The target, an M24 family metallopeptidase, posed a problem of mixed chemistry: charged and polar side chains lay among hydrophobic ones. A binder had to cover the greasy surface without stripping water from polar groups and leaving them unpartnered. All structures and binding effects described here were computed, and none was measured.

Target sequence: MYDAVKHAQDAALARVKEGVSCKDVHNLVCDLFEDRGYETIRKGGKKGFLHSTGHGIGLNVHENPRVGDNDYVLKKGNVITIEPGLYEPGVGGVRLEDMVLVLKNGCENLTRFEKQLVLKPL

Starting nanobody sequence: EVQLVESGGGLVQPGGSLRLSCAASGFTFSDYNMAWFRQAPGKEREFVAESLVIGLVGYGASVVGRFTMSRDDSKNTVYLQMNSLRAEDTAVYYCAAIREGGSIFFPDYWGQGTLVTVSS

Predicted complex (target, then binder):
């Protein structure tokens, strides 16, 4: 589970730059999980990857793109999260979350929190 | 008006226990992941625990096995049971609310914090 999330996060981080659509990044993550036999949000079930790949954190806090199933094109200066996760309700989950600044030719990692979250049932 | 009000902080000896509470109001509690953070003097804020609306809970590496987070939707309250406390657990502890799908880097709401001091 962890190795799949780490692989997907690394791939998404390598894809992020100005001119890349949010859908493009999100579909990459979903494809990588599905190739490993996990369900994703595209199936609409209750396990696997259950959310968008990330969330925009703009300088104006009111409107930010989801890094998900939408056509928003990333721009230099966008601040976004890249947070793939895999979840099995009643069993556990793993999420890795980084915050990045979008650049013309890539991204800069801004993360200050612990990157890994291991989740267990209540 | 949204409020997150932490309580239960105080002075405790190493090896002791405390239970923190965070009472929430002004929003639909079941739509939010809830989290605890802490900040020691002169240090950056550190993630402690997160309780997801889907019934999973996660902990920071420095507290796993010692701290237990729970939530009571009927009281709009989250708890942090802190056991086997150490001097390095001394900090102001903050409750935070994150809209489902949001980021722990920018919670939607923060509490004012409650001080925990672990000292002999």
């Amino acid at each position: 589970m962890y190795d799949a999330v780490k692989h997907a996060q690394d791939a998404a981080l390598a894809r992020v730059k100005e001119g890349v659509s949010c859908k493009d990044v999100h579909n990459l993550v979903c494809d990588l999980f599905e190739d490993r036999g996990y369900e994703t949000i595209r199936k609409g079930g209750k396990k696997g990857f259950l959310h968008s790949t990330g969330h925009g954190i703009g300088l104006n806090v009111h409107e930010n793109p989801r890094v998900g199933d939408n056509d928003y094109v990333l721009k230099k200066g966008n601040v976004i999260t890249i947070e793939p996760g895999l979840y099995e309700p009643g069993v556990g989950g793993v999420r890795l979350e980084d915050m990045v600044l979008v650049l013309k030719n890539g991204c800069e990692n801004l993360t200050r929190f612990e990157k890994q979250l291991v989740l267990k049932p209540l | 008006e949204v409020q997150l009000v932490e309580s239960g902080g105080g002075l405790v000896q190493p090896g002791g226990s405390l239970r923190l509470s965070c009472a929430a109001s002004g929003f639909t509690f079941s739509d939010y992941n809830m989290a605890w953070f802490r900040q020691a003097p002169g240090k950056e804020r550190e993630f402690v625990a997160e309780s997801l609306v889907i019934g999973l809970v996660g902990y920071g590496a420095s507290v796993v096995g010692r701290f237990t987070m729970s939530r009571d939707d009927s009281k709009n309250t989250v708890y942090l049971q802190m056991n086997s406390l150490r001097a390095e657990d001394t900090a102001v502890y903050y409750c935070a609310a994150i809209r489902e799908g949001g980021s722990i880097f920018f919670p939607d709401y923060w509490g004012q914090g409650t001080l925990v001091t672990v000292s002999s």

Residues are numbered sequentially along each chain, not by an antibody scheme. Mutations always refer to the binder, and the baseline is the best design at that point.

## Candidate 1: G55I

G55I added a branched side chain to CDR2. The starting design had no reliable pose, so the glycine's contacts were unknown. Of the two, the baseline was predicted to be the better binder. The variant could not be placed confidently either, leaving no contacts to explain the result.

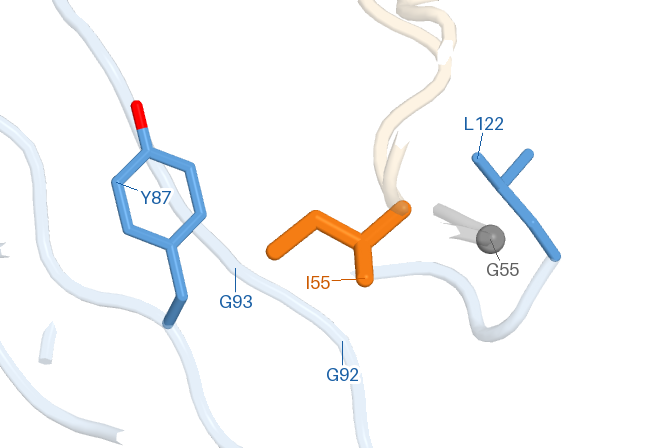
G55I near target Y87, G92, G93 and L122, with the old side chain gray, the new one orange and target residues blue. These views use one predicted model apiece and draw its polar contacts as dashes; some don't hold up in repeat predictions, and the text doesn't count them.

## Candidate 2: G55F

G55F put an aromatic ring at the same unplaced glycine. The modelled interaction was weakened, and the pose remained uncertain. Both substitutions may have cost room or backbone freedom that glycine allowed.

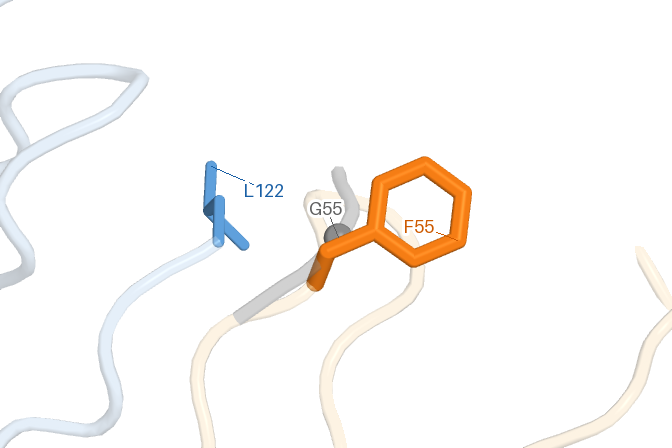
G55F beside target L122.

## Candidate 3: F106I

F106I replaced a CDR3 ring, also without assignable contacts, with an aliphatic side chain. Predicted binding trailed that of the baseline. No trustworthy pose emerged to suggest why.

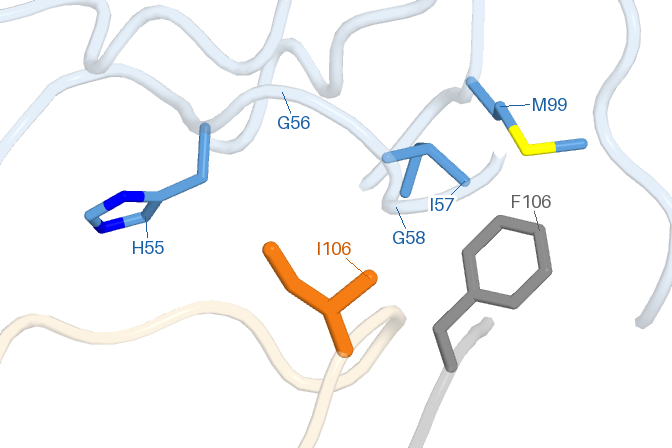
F106I with target H55, G56, I57, G58 and M99.

## Candidate 4: Y59V

Y59V shrank a CDR2 tyrosine whose partners were likewise unknown. By the model's reckoning, the variant was a stronger binder, and it became the baseline. A pose now appeared, with V59 grazing target L117 and V118. Such light contact suggested that removing the tyrosine's bulk mattered more than anything valine added.

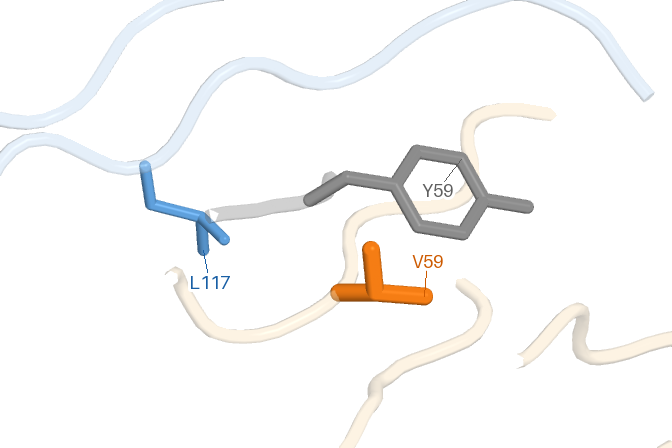
Y59V beside target L117.

## Candidate 5: F105Y

F105Y added a hydroxyl to a CDR3 ring that rested against target H55 and E97. Neither design was clearly the better predicted binder, so the baseline stayed. Y105 hydrogen-bonded to E97 but lost contact with H55, perhaps an even trade.

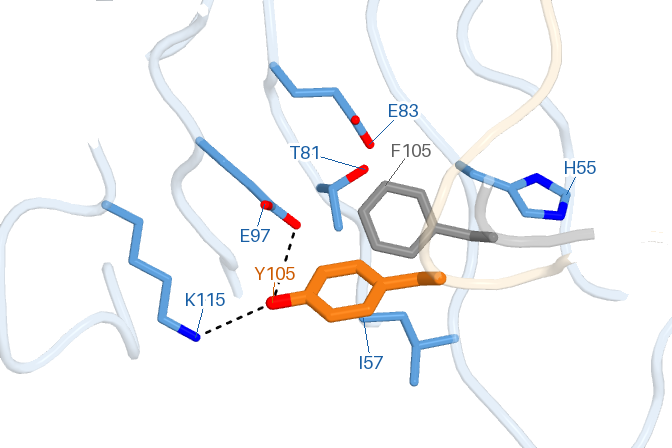
F105Y with target H55, E83, E97 and neighbors.

## Candidate 6: I104P/F106D

I104P/F106D changed two CDR3 residues: I104 had no persistent partner, while F106 leaned on target H55. The computed interaction was strengthened, and both mutations were carried forward. P104 settled against target H51 and R95, and D106 kept the H55 contact. Proline may have stiffened the loop while aspartate suited the polar surroundings, but their contributions could not be separated here.

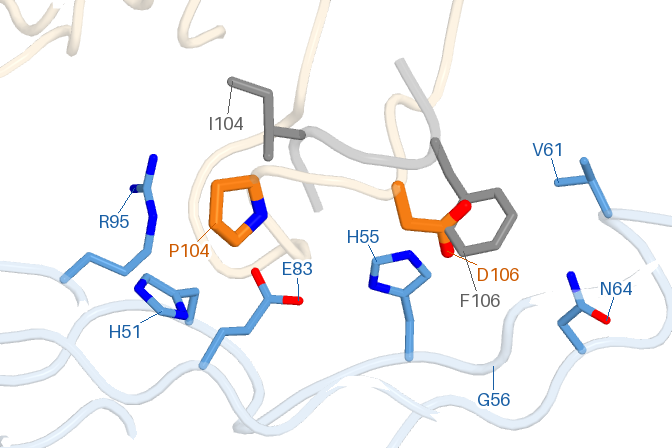
I104P/F106D with target H51, H55, E83, R95 and neighbors.

## Candidate 7: S103V

S103V removed a CDR3 hydroxyl that hydrogen-bonded to target H55. Predicted binding resembled that of the baseline, which was retained. V103 lay against target H55 and R66, so packing apparently made up for the lost bond.

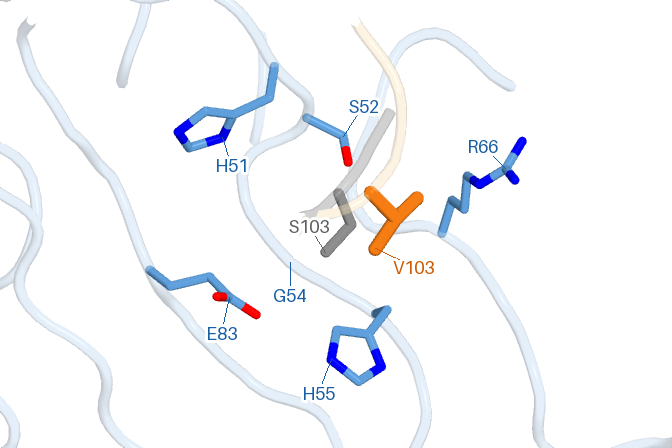
S103V with target S52, H55, R66 and neighbors.

## Candidate 8: G58P/F105T

G58P/F105T altered both loops. G58 had skimmed target L117, V118 and L119, and F105 had nestled among target H55, E83, R95 and E97. The model judged the variant a far weaker binder, and no dependable pose remained. Proline might have distorted CDR2, or threonine might have left the ring's space unfilled; either could have been responsible.

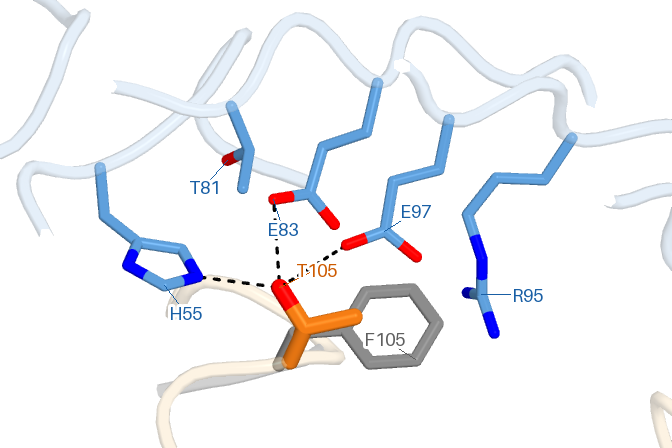
The F105T mutation with target H55, T81, E83, R95 and E97.

## Candidate 9: L56F/S103R

L56F/S103R enlarged two side chains. L56 in CDR2 had sat against target Y87, G92, L119 and P121, and S103 had bonded to target H55. The baseline was by far the better predicted binder. The variant lost its defined pose. Crowding at either position was plausible, as was repulsion between the new arginine and target R66.

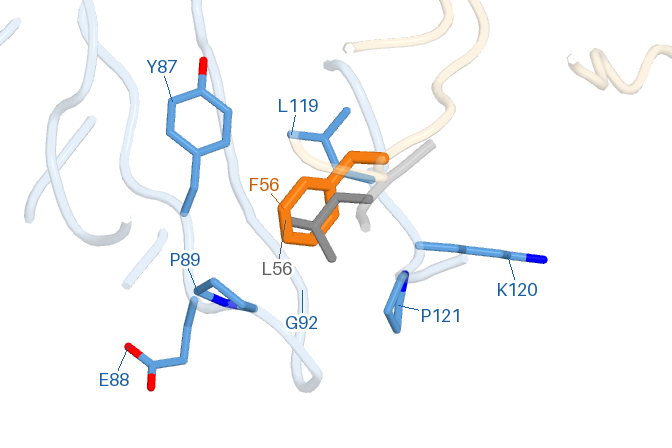
The L56F mutation with target Y87, G92, L119, P121 and neighbors.

## Candidate 10: L56V

L56V shortened the leucine that touched target Y87, G92, L119 and P121. The predicted interaction was weakened. V56 kept G92 and L119 and picked up K120, but no longer reached Y87 or P121. Binder I54 meanwhile gained target Y87 and lost K46. Valine was probably too short to span this hydrophobic patch.

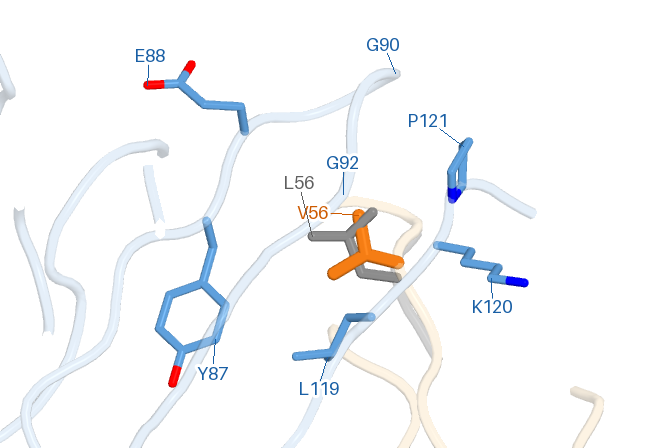
L56V with target Y87, G92, L119, K120, P121 and neighbors.

## Candidate 11: I54H/V57M

I54H/V57M replaced two β-branched CDR2 residues. I54 had contacted target K46 and P89, while V57 lay against target L122 and shared a backbone hydrogen bond with K120. Computed binding fell far behind that of the baseline, and the variant could not be positioned reliably. Histidine's polarity may have spoiled the packing, or methionine may have loosened the backbone pairing, but neither was tested alone.

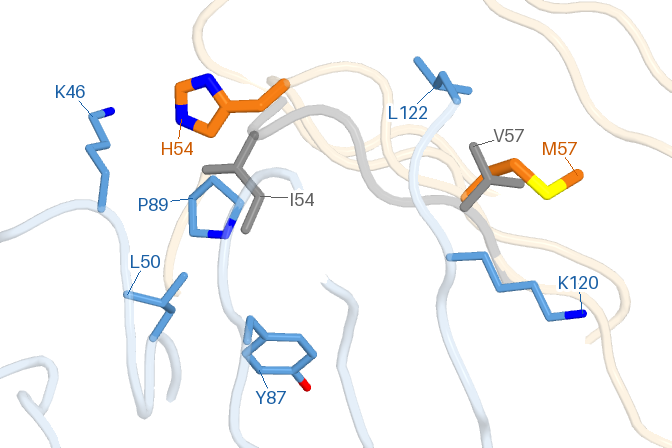
I54H/V57M laid onto the earlier design's pose, with target K46, P89, K120, L122 and neighbors.

## Candidate 12: L52M

L52M gave a longer, unbranched side chain to a CDR2 position that touched target Y87 and L119. The model rated the variant a stronger binder, making it the baseline. M52 had the same partners, so the contacts did not explain the gain. Flexible methionine may simply have fitted them more closely.

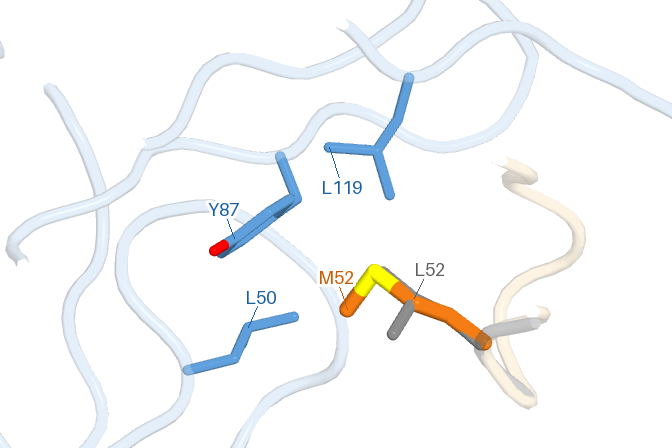
L52M with target L50, Y87 and L119.

## Candidate 13: G101A

G101A added a methyl group in CDR3, where the glycine's backbone hydrogen-bonded to that of target S52. Neither design emerged as the better predicted binder, and G101 was kept. A101 lost that bond and only brushed target I41, L50, H51 and S52. Binder S103 gained a bond to S52, and binder I54 reached target Y87, which may have compensated.

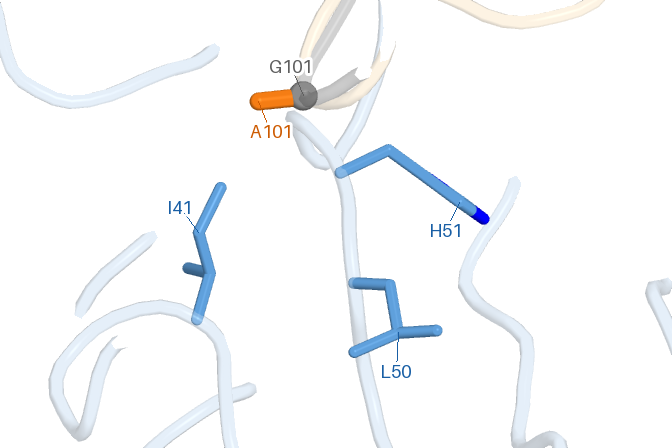
G101A with target I41, L50 and H51.

## Candidate 14: P104V

P104V replaced the proline lodged against target H51, E83 and R95. The modelled interaction was weakened. V104 retained only a faint contact with R95. Since isoleucine had also engaged poorly here, proline's compact ring and constrained backbone seemed to matter more than hydrophobicity alone.

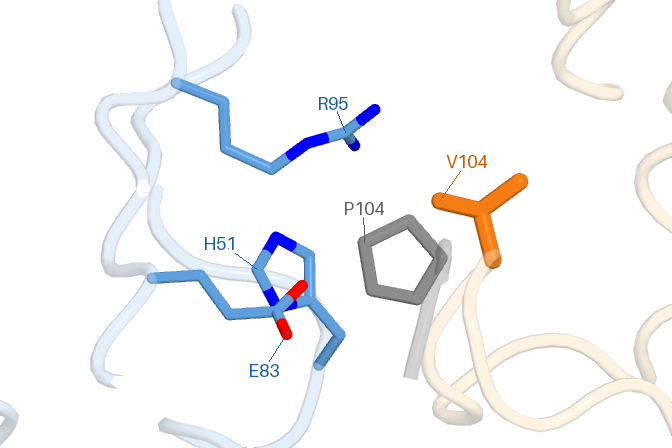
P104V with target H51, E83 and R95.

## Candidate 15: F105Y

F105Y was tried again, now in a baseline carrying M52, P104 and D106, where F105 touched target E83, R95 and E97. Predicted binding far surpassed that of the baseline, and the mutation was adopted. Y105 kept those contacts and hydrogen-bonded to R95, while binder S103 gained a bond to target S52. In candidate 5 the hydroxyl had found E97 instead, without benefit. The intervening mutations had probably repositioned the ring so that it could add a bond without sacrificing packing.

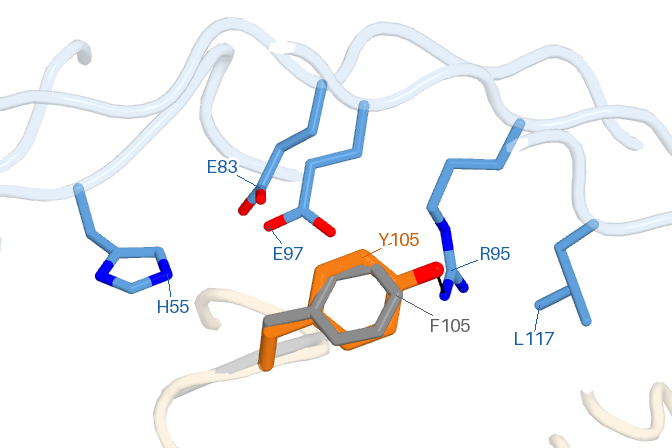
F105Y with target H55, E83, R95, E97 and L117.

## Candidate 16: Y105F/D106F

Y105F/D106F restored both original phenylalanines. Y105 had contacted target E83, R95 and E97, bonding to R95, while D106 had touched target H55 and formed a salt bridge with R66. By the model's reckoning, the variant was a far weaker binder. F105 lay against H55 and E83, F106 only grazed target V61, and both polar links were gone. Binder S103 also lost target S52 and H55, and binder L56 lost target K120. Candidate 15 implicated the missing hydroxyl, but the salt bridge's share remained unknown.

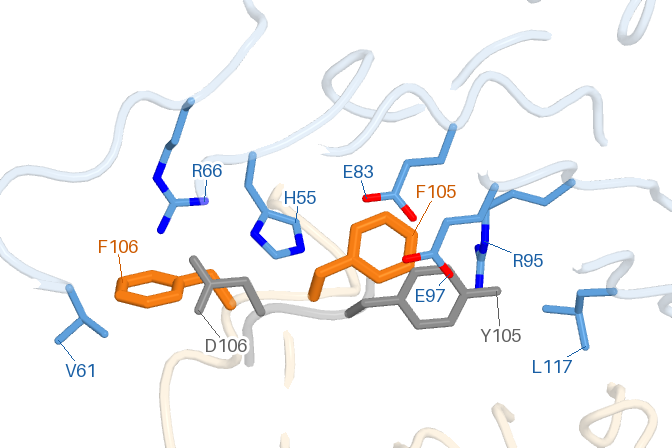
Y105F/D106F with target H55, V61, R66, E83, R95, E97 and L117.

## The resulting design

Candidate 15 was the best overall, carrying L52M/Y59V/I104P/F105Y/F106D. It had a confidently modelled interface and was predicted to bind far better than the start.

Final sequence: EVQLVESGGGLVQPGGSLRLSCAASGFTFSDYNMAWFRQAPGKEREFVAESMVIGLVGVGASVVGRFTMSRDDSKNTVYLQMNSLRAEDTAVYYCAAIREGGSPYDPDYWGQGTLVTVSS

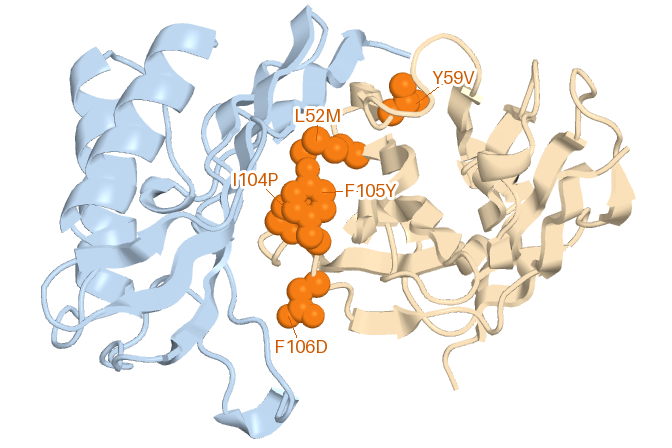
The whole final complex, with the target pale blue, the binder pale orange and side chains that differ from the start as orange spheres.

## What the target wanted

In CDR2, the predictions favored well-fitted aliphatic side chains over the hydrophobic patch around target Y87, L119 and P121: methionine at 52 and leucine at 56, alongside I54. Binder G55 and V57 made backbone hydrogen bonds to target L122 and K120, respectively, and valine was preferred to tyrosine at 59.

In CDR3, they favored shape combined with polar partners: P104 against target H51, E83 and R95, and Y105 bonded to R95 once its surroundings allowed. Binder acids paired with target bases, E50 in CDR2 with R95, E100 with K46 and D106 with R66, though no single mutation tested those bridges. Framework F47, also untested, covered target L117. Positions 101 and 103 tolerated alanine and valine, respectively.

The predictions argued against bulk at 55, valine at 56 or 104, and a return to phenylalanine at both 105 and 106. They also strongly disfavored G58P/F105T, L56F/S103R and I54H/V57M, but only as pairs.